User: The target is a MoaD/ThiS family protein from Candidatus Bathyarchaeota archaeon. Its sequence: MIIVRVHFLFNLRSIVGEKEVLLKLENGSTIKDLMRLLIRQYGEKLEKSLRIKDGKSDLSITILVNGRNIDFIKGFETPLFNGDVVSIVPPAGGG
The starting binder: MSEEEKEKFRRIIEKALEEGDEESLNKAILELMNQSDDNDDNQYKLLKINEGGSAEAMKKGLLVFLESLDNQ
The structures are computed, and each change in binding is likewise a prediction, not a measurement. The first variant is Leu30Met/Asp37Ala, one mutation in the binder's helix 2 and one in the loop after it. How does it fare?

Advisor: It is predicted to be strongly damaging, so the starting design stays the running best. There, the binder's Leu30 packs against the target's Asn66, Gly67 and Val85, while Asp37 forms a salt bridge with the target's Lys19. The variant has no reliable modelled placement, so its new contacts are unknown. Ala37 has no charge to offer Lys19, which probably contributes, but the two mutations can't be separated.

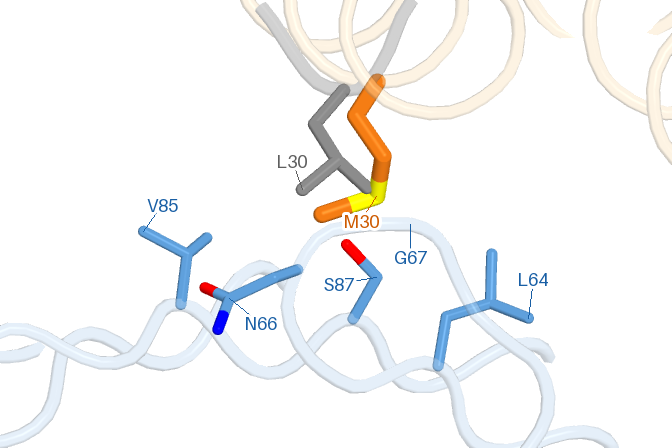
Leu30Met, with the old side chain in gray, the new one in orange and target residues including Asn66, Gly67 and Val85 in blue. Throughout, dashed lines are the polar contacts of just the one model drawn; the discussion ignores those that don't recur across predictions.

User: What about Gln35Arg/Gln43Asp, in helices 2 and 3?

Advisor: The calculation strongly disfavors it. Gln35 makes only slight contact with the target's Lys19. Gln43 does more: its side chain hydrogen-bonds to the backbone of Phe10 and packs on that residue. No dependable pose shows what replaces these contacts. Asp43 is shorter and charged, probably a poor stand-in for a neutral side chain that does both jobs. The starting design remains the running best.

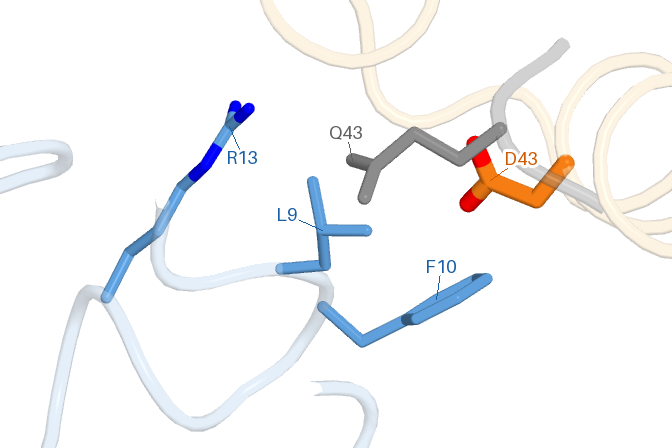
Gln43Asp, laid onto the earlier design's pose, near the target's Leu9, Phe10 and Arg13.

User: Next is Leu30Phe/Asn34Gln/Ser36Tyr/Asp40Thr. The first three sit in helix 2, the fourth at helix 3.

Advisor: The modelled interface deteriorates badly, and nothing is carried forward. Asn34 is a busy residue in the running best: it packs on the target's His7, its side chain hydrogen-bonds to Glu20, and its backbone hydrogen-bonds to Arg13 and Lys19. Leu30 has its packing around Gly67, Asp40 packs on Phe10, and Ser36 just grazes Arg13. The model can't place the variant with confidence. Phe30 and Tyr36 are much bulkier than the residues they replace, so crowding is possible.

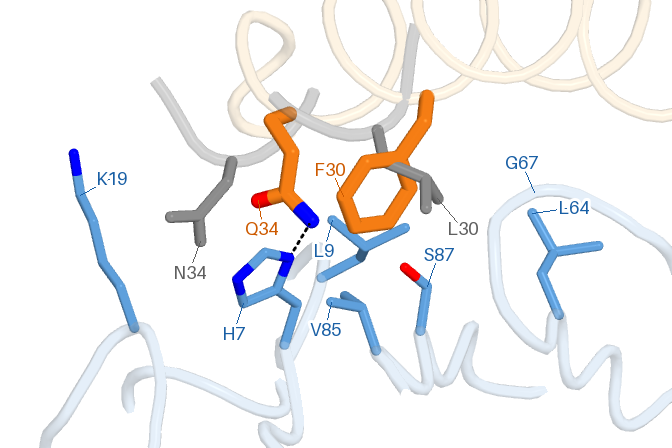
Leu30Phe and Asn34Gln, with target residues including His7, Lys19, Gly67 and Val85.

User: And Asn26Tyr/Asn34Ala/Asp38Glu/Asn50His?

Advisor: This one is also predicted to be strongly damaging. Asn26, in helix 2, packs on the target's Gly67, and Asn50, in helix 3, hydrogen-bonds through its side chain to Gly67's backbone. Asp38, in the loop, has no steady target contact. The new arrangement is unresolved. Ala34 gives up both the side-chain hydrogen bond to Glu20 and much of the bulk against His7, a likely part of the loss. The running best is unchanged.

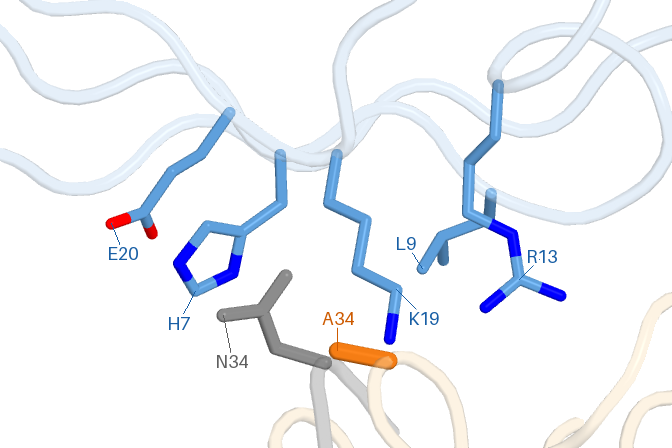
Asn34Ala, with the target's His7, Leu9, Arg13, Lys19 and Glu20.

User: Then Glu5Thr/Leu30Ala/Gln43Glu/Asn50Ala, which reaches into helix 1 as well.

Advisor: Strongly disfavored by the calculation, so the starting design is kept. Glu5 has no steady contact to lose. The other three all touch the target: Leu30 and Asn50 around Gly67, Gln43 at Phe10. With no trustworthy pose for the variant, their replacements can't be judged one by one. A negative charge in place of Gln43's neutral side chain may weigh against it.

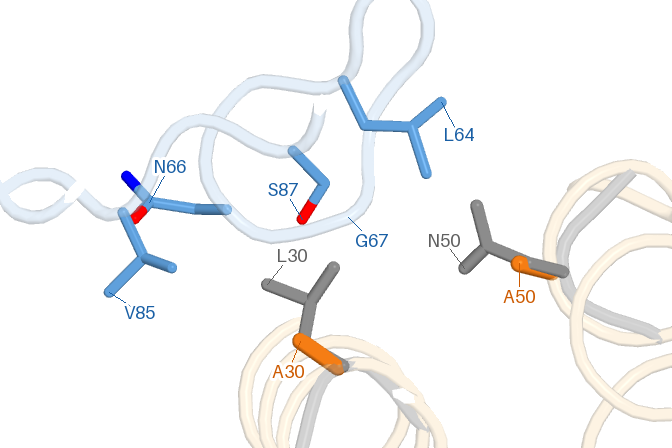
Leu30Ala and Asn50Ala, laid onto the earlier design's pose, near the target's Asn66, Gly67 and Val85.

User: Leu30Ala/Gln35Glu/Gln43Leu/Asn50Ala shares two of those mutations. Does it do any differently?

Advisor: It is still predicted to be damaging, plainly rather than severely, and is not carried forward. Again Leu30's packing and Asn50's hydrogen bond to Gly67's backbone are at stake, along with Gln35's light touch on Lys19. Leu43 can't make the side-chain hydrogen bond that Gln43 makes to Phe10's backbone, which may be one cause. The variant's own contacts remain uncertain.

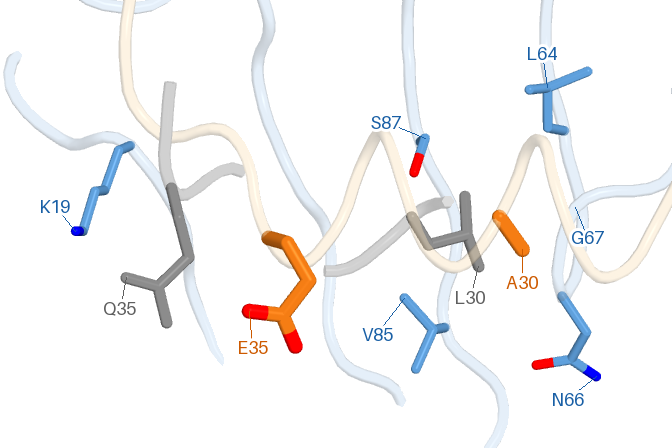
Leu30Ala and Gln35Glu, with target residues including Lys19, Asn66, Gly67 and Val85.

User: Now a smaller change in helix 2: Gln35Arg/Ser36Ala.

Advisor: The modelled interface deteriorates, again by a plain margin, and the running best stands. Before the change, Gln35 and Ser36 only brush the target, at Lys19 and Arg13 respectively. Arg35 brings a positive charge towards the positive Lys19, so repulsion is a reasonable guess. The slight original contacts don't otherwise explain the result, and the variant's pose is too uncertain to help.

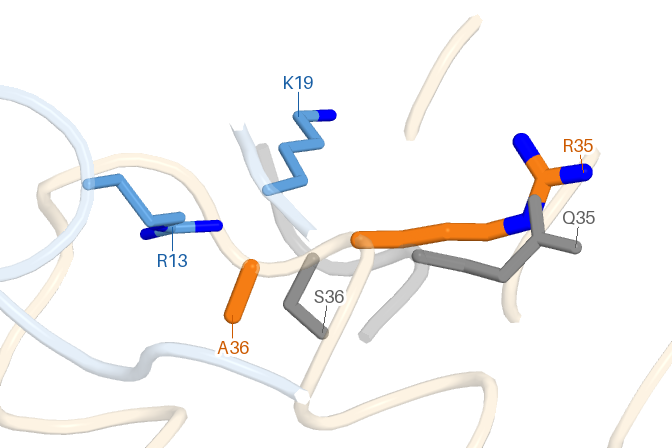
Ser36Ala and Gln35Arg, with the target's Arg13 and Lys19.

User: How about Asp38Met/Tyr44Met, one in the loop and one in helix 3?

Advisor: It is predicted to be strongly damaging, and neither mutation is kept. The contacts don't explain this: Asp38 has no steady partner on the target, and Tyr44 meets Phe10 only lightly. The model settles on no convincing arrangement for the variant, so the cause stays open.

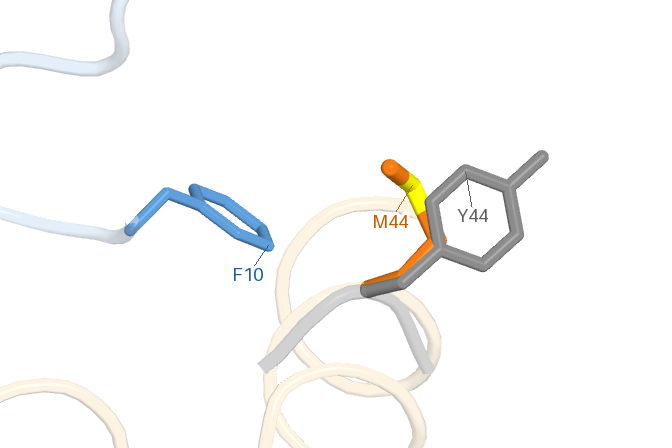
Tyr44Met, laid onto the earlier design's pose, near the target's Phe10.

User: Leu30Pro/Tyr44Asn also changes position 44.

Advisor: That variant is strongly disfavored, and the starting design remains the running best. Leu30 sits within helix 2, packed on Asn66, Gly67 and Val85, while Tyr44 has its light touch on Phe10. Proline generally disrupts a helix, so Leu30Pro may disturb its neighbors as well as its own contacts. No reliable pose exists to confirm that.

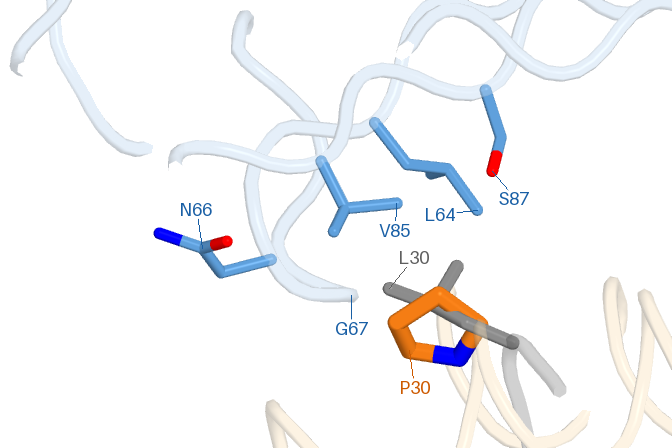
Leu30Pro, with target residues including Asn66, Gly67 and Val85.

User: And Asp38Ile/Gln43Glu?

Advisor: The calculation disfavors it by a large margin, so both mutations are dropped. Asp38 starts with no steady target contact, whereas Gln43 both packs on Phe10 and hydrogen-bonds to its backbone. As in the earlier variant with Glu43, a negative charge replaces a neutral side chain there, a plausible but unisolated cause. The new contacts can't be read with confidence.

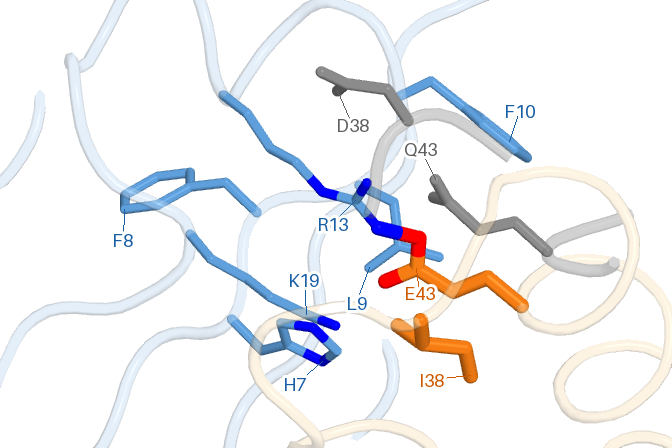
Gln43Glu and Asp38Ile, with target residues including His7, Phe10, Arg13 and Lys19.

User: Glu23Asp/Leu30Ala/Met33Leu/Asn34Ile puts four mutations in helix 2. What does the model say?

Advisor: It is predicted to be highly advantageous, and all four mutations are carried forward in a new running best. Ile34 still packs on the target's His7, though Asn34's hydrogen bonds to Glu20, Arg13 and Lys19 are gone. Ala30 keeps only the packing on Asn66. Leu33 lightly touches His7, Leu9 and Leu64, replacing Met33's packing on Leu9 and backbone hydrogen bond to Arg13. Asp23 now grazes Arg68.

The neighbors shift too. Asn26 adds packing on Arg68, and Asp37 trades its Lys19 salt bridge for packing and a hydrogen bond at His7. Gln43 loses its hydrogen bond to Phe10's backbone. Nonpolar Ile34 may pay less for being buried than Asn34, but the gain belongs to the four together.

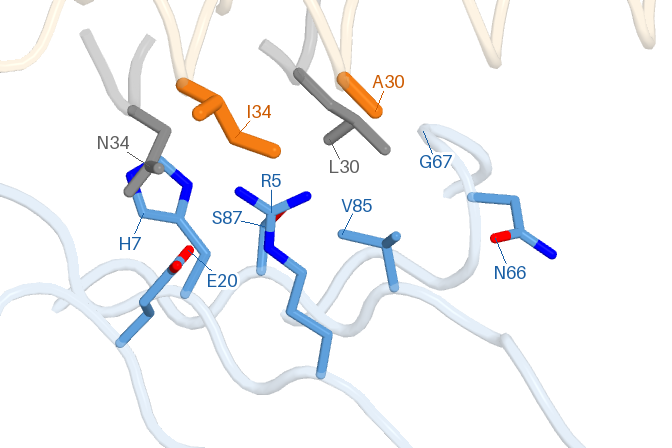
Asn34Ile and Leu30Ala, with target residues including His7, Glu20, Asn66 and Gly67.

User: Starting from that design, what does Asn26Gln/Leu33Ala/Ile34Leu/Tyr44Glu do?

Advisor: The modelled interface deteriorates severely, and the running best is kept. In it, Asn26 packs on Gly67 and Arg68, Leu33 touches His7, Leu9 and Leu64, Ile34 packs on His7, and Tyr44 now packs on Phe10. Glu44 sets a charge against the greasy Phe10 in place of an aromatic ring, which probably hurts. The variant's pose is too doubtful to apportion the loss.

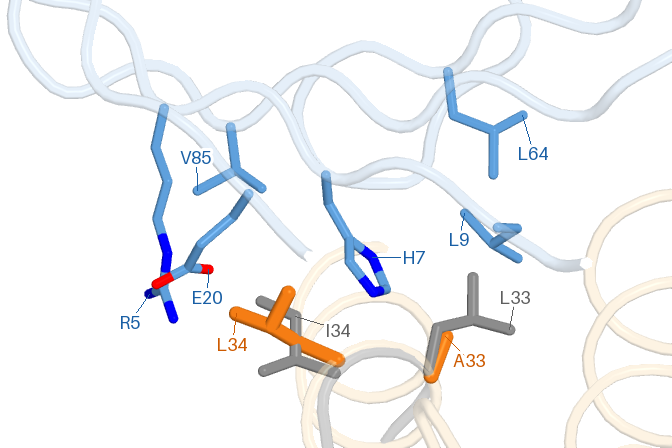
Ile34Leu and Leu33Ala, laid onto the earlier design's pose, near target residues including His7, Leu9 and Leu64.

User: Next, Glu22Lys/Lys27Leu/Leu33Phe/Ile34Val, all in helix 2.

Advisor: Strongly damaging, by prediction, and none of it is retained. Glu22 grazes the target's Arg68 and Lys27 grazes Asn66, while Leu33 and Ile34 meet the patch around His7. Lys22 would put a positive charge near the positive Arg68, so repulsion is a likely contributor. How Phe33 and Val34 would sit is unresolved.

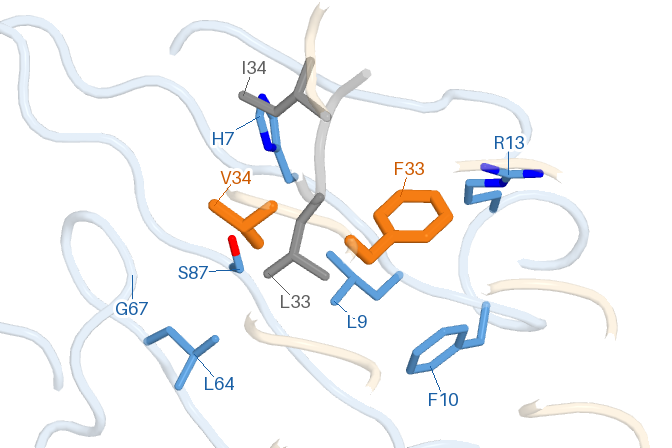
Leu33Phe and Ile34Val, with target residues including His7, Leu9 and Leu64.

User: Lys27Thr/Leu33His touches two of the same positions.

Advisor: It too is strongly disfavored, leaving the running best as it was. Lys27 has only a slight contact with Asn66. Leu33's contacts are also light, but two of its three partners, Leu9 and Leu64, are nonpolar, and polar His33 is probably a worse match for them. The model offers no firm pose for the replacement.

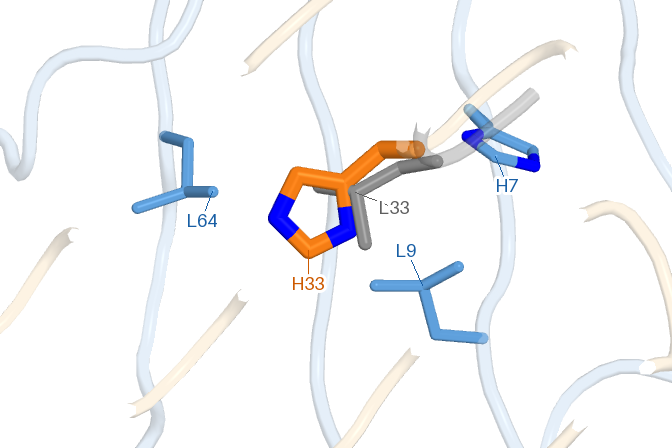
Leu33His, with the target's His7, Leu9 and Leu64.

User: What happens in helix 3 with Asp40Leu/Tyr44Trp/Leu47Lys/Asn50Leu?

Advisor: The variant is predicted to be strongly damaging, and the running best holds. There, Asp40 packs on Phe10 and forms a salt bridge with Arg13, Tyr44 packs on Phe10, and Leu47 packs on Phe10 and Val89. Asn50 packs on Leu64 and hydrogen-bonds to Gly67's backbone. Lys47 places a charge among nonpolar partners, a likely problem, though three other contacts change with it and the new ones are unclear.

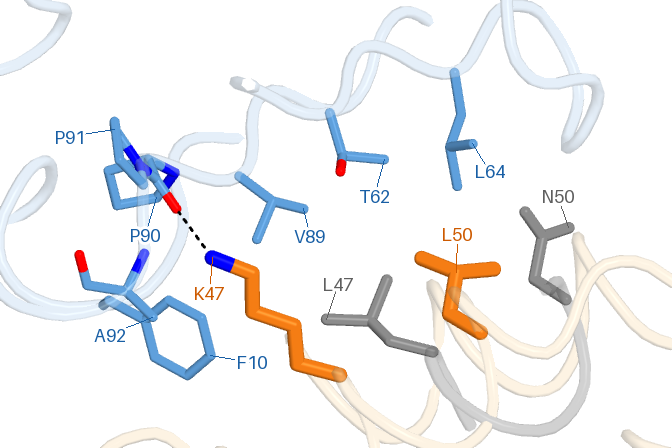
Leu47Lys and Asn50Leu, with target residues including Phe10, Leu64 and Val89.

User: And Asn26Glu/Ile34His/Asp40Gln/Gln43Asp, spread over both helices?

Advisor: The calculation strongly disfavors this variant, so no mutation is kept. It alters Asn26 at Gly67 and Arg68, Ile34 at His7, Asp40 at Phe10 and Arg13, and Gln43, which now packs on Leu9 and Phe10 and hydrogen-bonds to Arg13. Gln40 is neutral and can't keep the salt bridge to Arg13, one plausible cause among four. Its pose is not dependable.

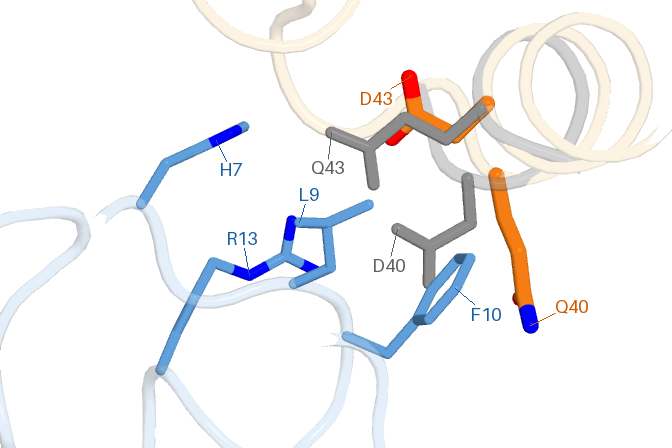
Gln43Asp and Asp40Gln, laid onto the earlier design's pose, near the target's His7, Leu9, Phe10 and Arg13.

User: Tyr44Met/Asn50Ala returns to two mutations already seen in other company. What is the prediction here?

Advisor: It is predicted to be advantageous, by a plain margin, and both mutations join the running best. Met44 still packs on Phe10, as Tyr44 does. Ala50 only brushes Gly67, losing Asn50's packing on Leu64 and its hydrogen bond to Gly67's backbone. Elsewhere, Asn26's side chain now hydrogen-bonds to that backbone, Lys27 and Asn66 pair backbone to backbone, and Leu47 adds packing on Leu9. Asn26 may thus compensate for Asn50, but the two mutations' effects aren't separated.

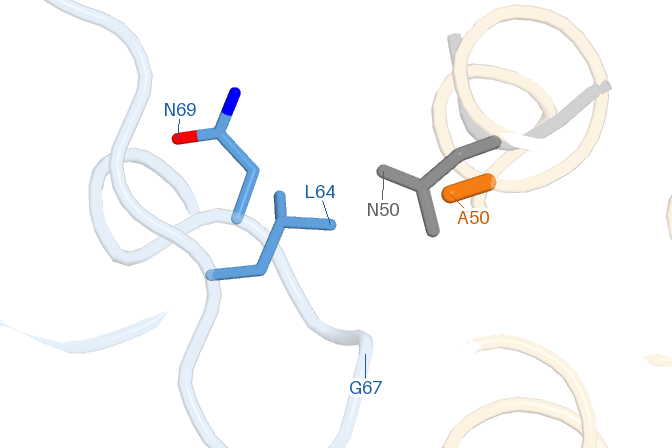
Asn50Ala, with the target's Leu64, Gly67 and Asn69.

User: Which design is the overall best, and what does this target want from a binder?

Advisor: The best is this latest variant, predicted to be far better than the start. It carries Glu23Asp, Leu30Ala, Met33Leu, Asn34Ile, Tyr44Met and Asn50Ala: MSEEEKEKFRRIIEKALEEGDEDSLNKAIAELLIQSDDNDDNQMKLLKIAEGGSAEAMKKGLLVFLESLDNQ

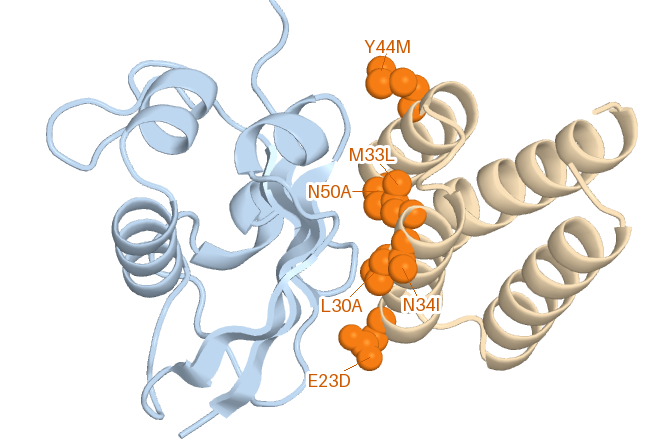
The whole final complex, target in pale blue and binder in pale orange, with side chains that differ from the start as orange spheres.

The predictions favor a nonpolar surface on helix 3 for the target's Leu9, Phe10 and Val89. Leu47 and Met44 supply it, and Gln43 packs beside them. The variants with Asp, Glu or Leu at 43 all do worse, as do those with Asn, Glu or Trp at 44 and Lys at 47.

On helix 2, a nonpolar side chain at 34 suits His7. Ile is the best found, while variants carrying Leu, Val or His there fail. Leu33 is best left alone, since Ala, Phe and His all appear in losing variants. Asn26 serves Gly67 and Arg68, and no variant replacing it with Tyr, Gln or Glu succeeds.

Acidic side chains suit the target's positive residues: Asp37 and Asp40 pair with Arg13, and Glu22 with Arg68. Neutral replacements at 37 and 40, and Lys at 22, occur only in losing variants.

Positions 30 and 50 accept Ala in the best design, yet Ala at both also appears in losing variants, so the surroundings matter. Every variant changes at least two residues, so these lessons describe combinations, not proven effects of single mutations.